User: The target is the carrier domain of fusarin C synthetase from Gibberella fujikuroi.

Target sequence: EILAVVEEEFCTKLERLLQAEAGFVKTSQSLLGLGVDSLVAAEIRSWFLKELEVDTPVLEILNTASITELCSTVVSHL

Starting minibinder: SYNYENFSERDYSFIEDVAEAVYLELKQKGEDANVDTLFDKVYKALKPEFEDVASEEEFREVVEEIAEEVVSR

All structures and binding effects here are computed predictions, not measurements.

The first trial makes the binder mutations D17S and V22Q. What happens?

Advisor: Both lie in helix 1, with unknown contacts because the starting binder cannot be placed reliably on the target. The pair is predicted to be deleterious. The variant's placement is also uncertain, so no structural explanation is available, and the starting design stays.

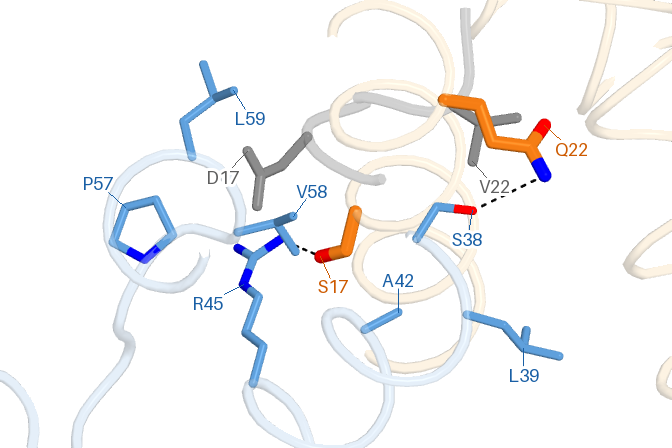
D17S and V22Q, with old side chains gray, new ones orange, and target residues including S38, R45 and V58 blue. In every panel, a dashed line is a polar contact in that particular model; some don't hold up in repeat predictions, and the text doesn't count them.

User: What about S13D in helix 1 with A45G in helix 2?

Advisor: Neither original residue has reliable contacts. Predicted binding is improved, making this the best design so far. The binder now has a defined position, with D13 grazing target R45 and G45 grazing target L39. Charge attraction or reduced crowding may help, but their effects cannot be separated.

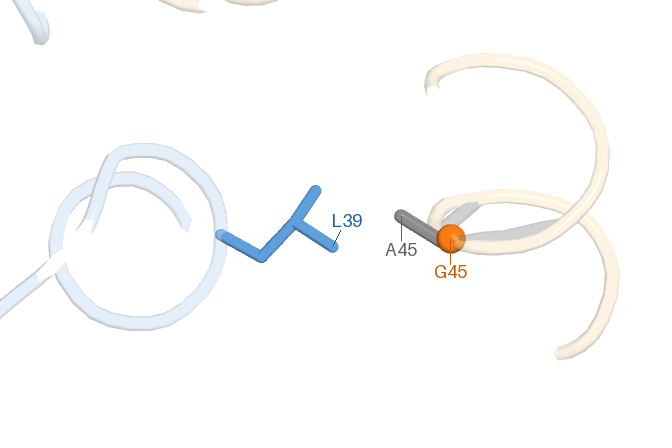
A45G beside target L39, with the old binder overlaid on the new pose.

User: Keeping those, what do F14M and E25I do in helix 1?

Advisor: F14 rests against target A42 and R45, while E25 hydrogen-bonds to target S38 near the similarly charged D37. The calculation strongly disfavors the pair. Docking becomes uncertain, perhaps because both an aromatic surface and a hydrogen-bonding group disappear.

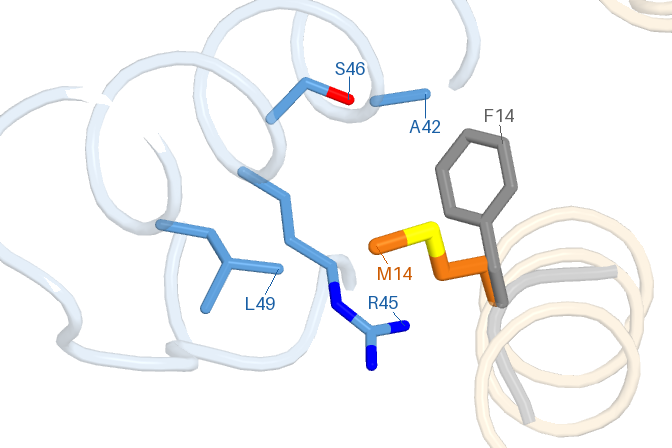
F14M overlaid on the earlier pose, near target A42 and R45.

User: And Q28R in helix 1 with E49R in helix 2?

Advisor: Q28 has no consistent contact, and E49 only brushes target S46. This variant is expected to be a much stronger binder and becomes the best design so far.

R49 forms a salt bridge with target E43 and a hydrogen bond to target S46, while R28 just reaches target L32. Elsewhere, binder L24 settles against target L59, and binder D13 gains a salt bridge with target R45 despite approaching the target's acidic D55. Reversing the charge near E43 plausibly helps, though this trial does not isolate it.

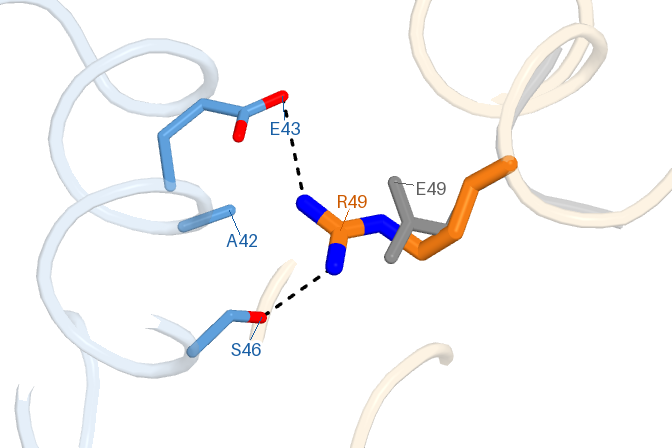
E49R with target A42, E43 and S46.

User: With both arginines carried forward, how do N34S in a loop and D40E in helix 2 fare?

Advisor: Neither original residue consistently touches the target. Predicted binding is reduced. The replacements make no steady contact either, although binder E25 loses its packing against target D37. Direct contacts at the mutated positions do not explain this.

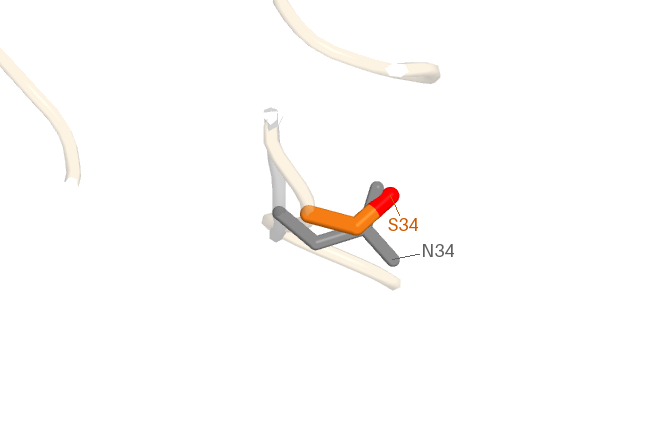
N34S, with no target residue close enough to draw.

User: What about D17S with E25L?

Advisor: D17 lies against target R45, P57 and V58, forming a salt bridge with R45 and a hydrogen bond to the V58 backbone. E25 leans on target D37 and hydrogen-bonds to the backbone and side chain of target S38. The result is a far poorer predicted binder. No reliable arrangement emerges, probably because short serine and nonpolar leucine cannot replace the two carboxylates.

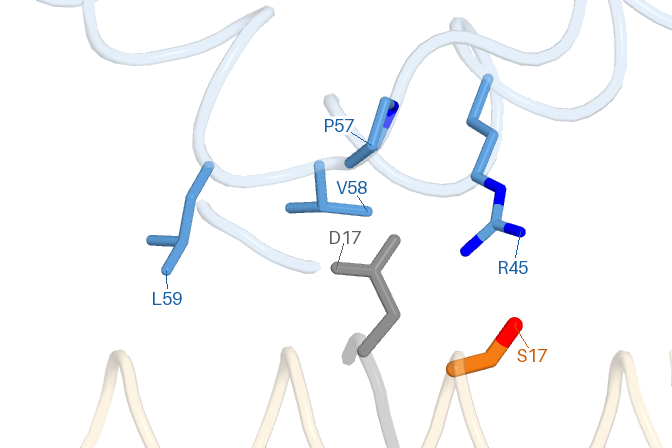
D17S overlaid on the earlier pose, near target R45, P57 and V58.

User: Suppose helix 1 takes R10F and D17N.

Advisor: R10 has no regular partner, whereas D17 bonds to target R45 and V58. These mutations are predicted to be highly deleterious. The binder's position becomes uncertain. Asparagine keeps aspartate's size without its charge, suggesting that the salt bridge matters, although R10F may contribute.

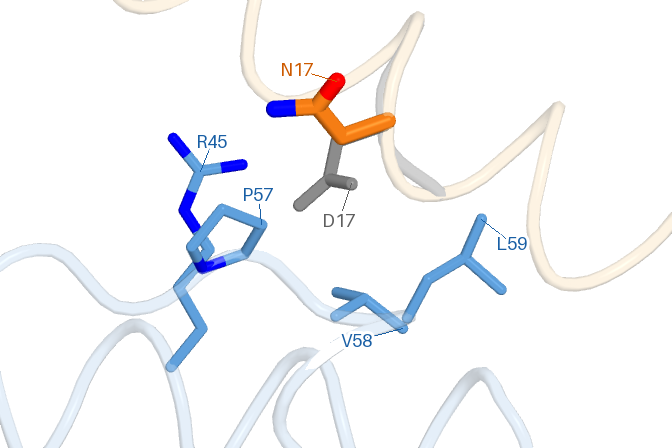
D17N superimposed on the earlier pose, beside target R45 and V58.

User: How about V22G with E25M?

Advisor: V22 grazes target S38, the serine that E25 bonds to. Predicted binding is greatly reduced. G22 still grazes it, but M25 lies against target L32, and binder A21 loses its backbone hydrogen bond to S38. The hydrophobic contact apparently cannot replace the polar ones, and glycine may also loosen the helix.

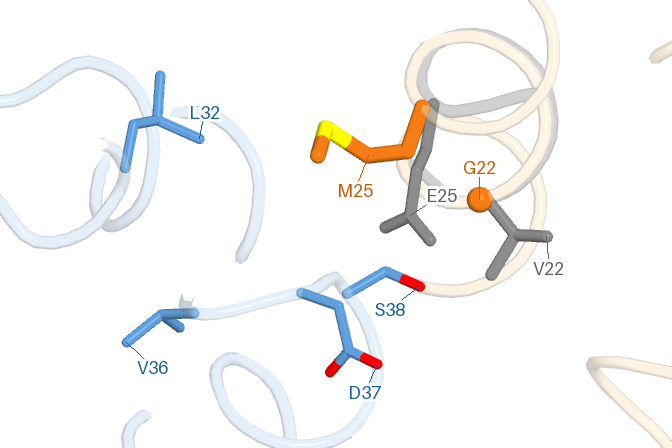
E25M and V22G with target L32, V36, D37 and S38.

User: What do A21I and E25N do in helix 1?

Advisor: A21 nestles against target V58 and L59 and, like E25, hydrogen-bonds to target S38. A much weaker binder is expected. It has no dependable placement. Isoleucine may overfill the space that alanine occupies, while asparagine may be too short to reproduce glutamate's bonds.

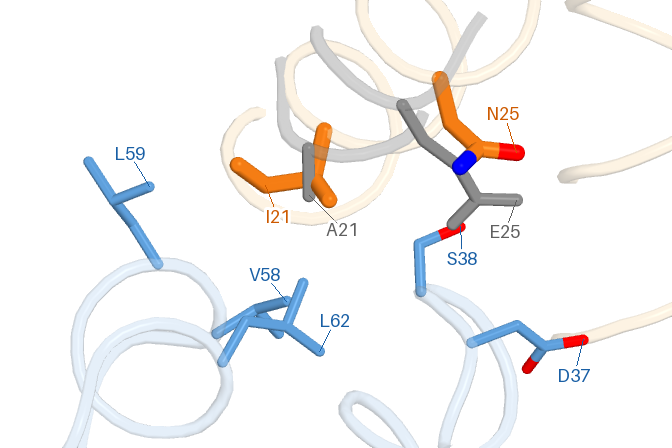
A21I and E25N with target D37, S38, V58, L59 and L62.

User: And D17F with R28M?

Advisor: D17 engages target R45 and the V58 backbone, while R28 brushes target L32. This combination is heavily disfavored by the calculation. Docking is unresolved, plausibly because phenylalanine adds bulk while offering neither of aspartate's polar interactions. The role of R28M is unclear.

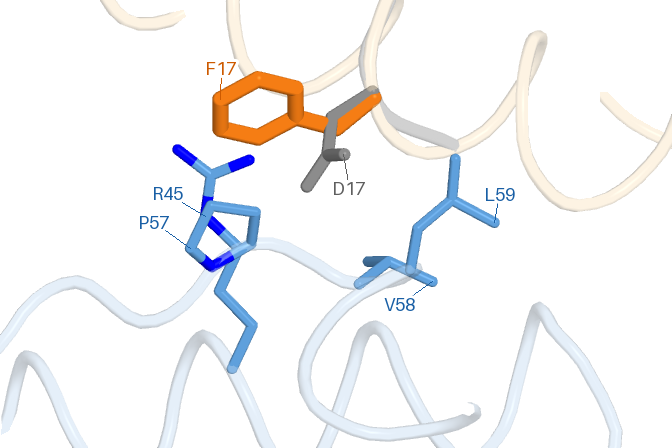
D17F overlaid on the earlier pose, near target R45, P57 and V58.

User: What happens with F14Y and E25R?

Advisor: F14 covers target A42 and R45, and E25 meets target D37 and S38. Predicted binding is sharply reduced, and the complex is no longer well defined. Arginine might seem suited to acidic D37, but its side chain cannot accept a backbone hydrogen bond as glutamate can. Tyrosine's extra hydroxyl could also fit poorly.

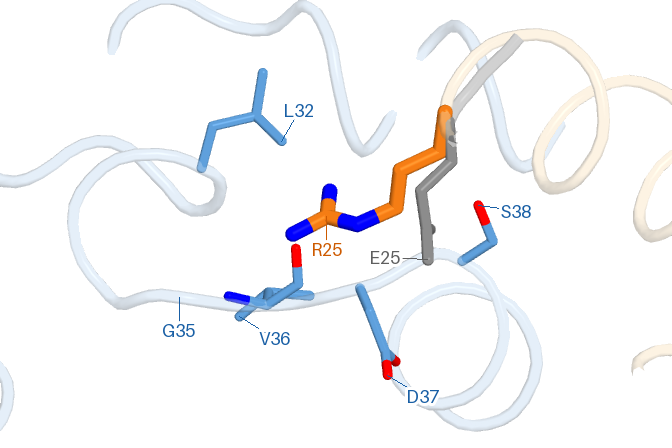
E25R superimposed on the earlier pose, near target L32, D37 and S38.

User: What about E9D in helix 1 and P48G in helix 2?

Advisor: Neither E9 nor P48 has a lasting target contact. The pair is predicted to be about neutral. The replacements also stay off the interface, which may explain the tolerance. The best design so far is unchanged.

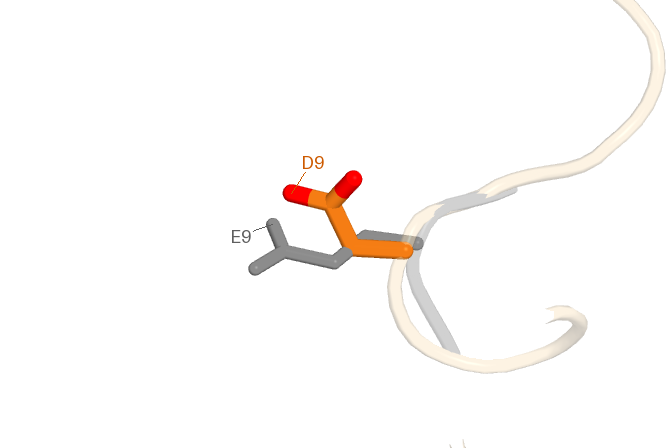
E9D, with no target residue within drawing distance.

User: How does E25L fare with E64R in helix 3?

Advisor: E25 bonds to target S38, while E64 has no steady target partner. This is a much poorer predicted binder, with no trustworthy placement. Leucine's inability to form side-chain hydrogen bonds is a likely cause, though an indirect effect of E64R remains possible.

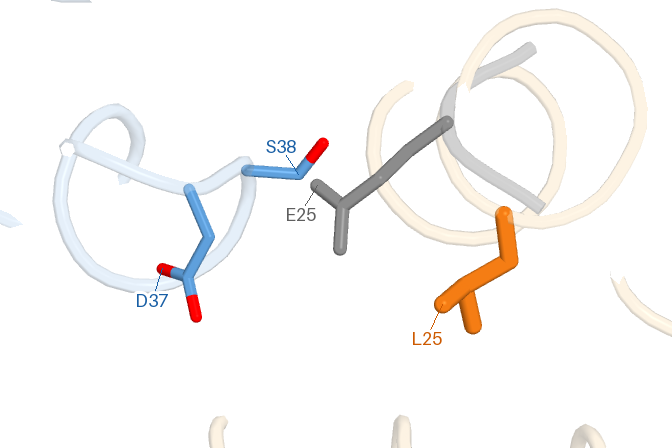
E25L overlaid on the earlier pose, beside target D37 and S38.

User: And F14L with L24I, both in helix 1?

Advisor: F14 contacts target A42 and R45, and L24 contacts target L59. The calculation strongly disfavors this variant. L14 keeps R45 but loses A42, I24 still meets L59, and binder E25 stops packing against target D37. Shape seems to matter beyond hydrophobicity: leucine covers less than phenylalanine, and isoleucine branches closer to the backbone than leucine.

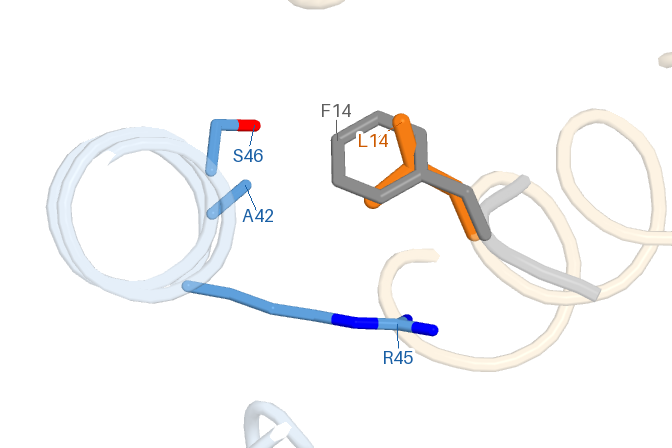
F14L with target A42, R45 and S46.

User: What if D13S and R49E restore two starting residues?

Advisor: D13 pairs with target R45, and R49 with target E43 and S46. The reversal is predicted to be very deleterious. S13 has no steady contact, E49 merely brushes S46, and binder E25 loses its packing against target D37. Losing both salt bridges is the likely reason, though their individual shares are unknown.

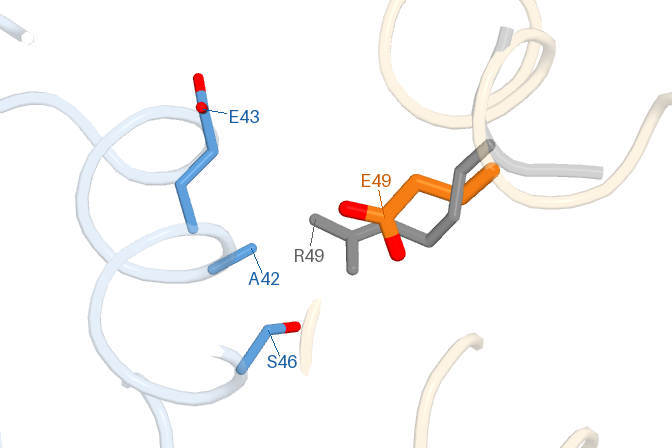
R49E with target A42, E43 and S46.

User: What do V22Q and G45I do?

Advisor: V22 lightly touches target S38, and G45 lightly touches target L39. The variant is expected to be a far weaker binder. It cannot be placed reliably. Isoleucine may crowd L39, or glutamine may disturb packing around position 22, but such light contacts do not settle the cause.

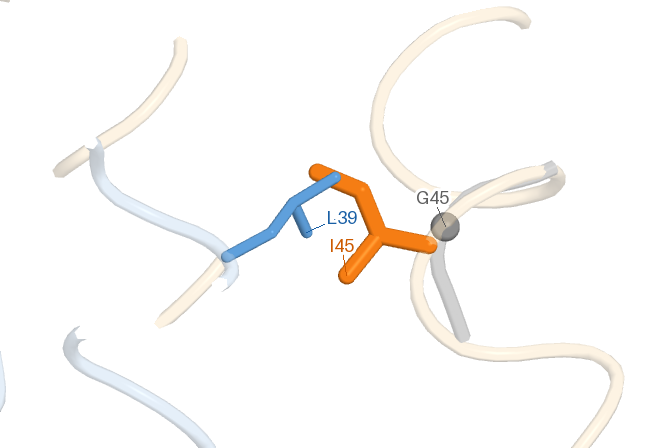
G45I overlaid on the earlier pose, beside target L39.

User: Which design is best overall?

Advisor: The one carrying S13D, Q28R, A45G and E49R. Its predicted binding is greatly improved over the start, and its interface is modelled with confidence.

Final sequence: SYNYENFSERDYDFIEDVAEAVYLELKRKGEDANVDTLFDKVYKGLKPRFEDVASEEEFREVVEEIAEEVVSR

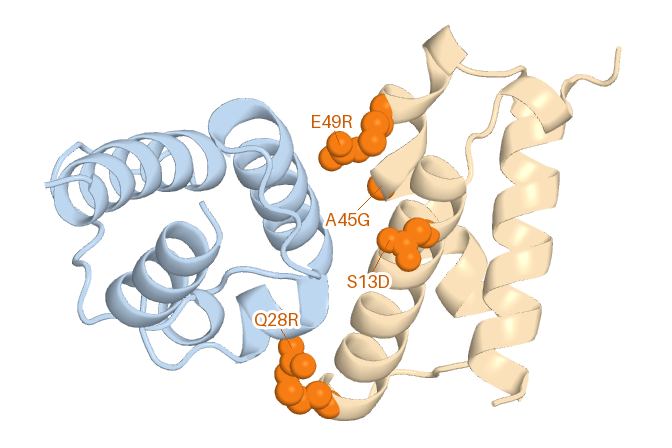
The whole final complex, with the target pale blue, the binder pale orange, and side chains that differ from the start as orange spheres.

User: What does this target want from a binder?

Advisor: The predictions favor a helix 1 that combines acidic side chains with closely fitted hydrophobic ones. Binder D13 and D17 pair with target R45, D17 also bonds to the target V58 backbone, and E25 bonds to target S38. Aromatic F14 covers target A42 and R45, small A21 fits against target V58 and L59, and L24 meets target L59. On helix 2, the predictions favor positive R49 facing target E43 and S46, and possibly a small residue at position 45.

They argue against removing the carboxylates at binder positions 17 and 25, giving up the salt bridges at 13 and 49, enlarging 21 or 45, and reshaping 14 or 24. Because all mutations come in pairs, each single-position preference remains an inference.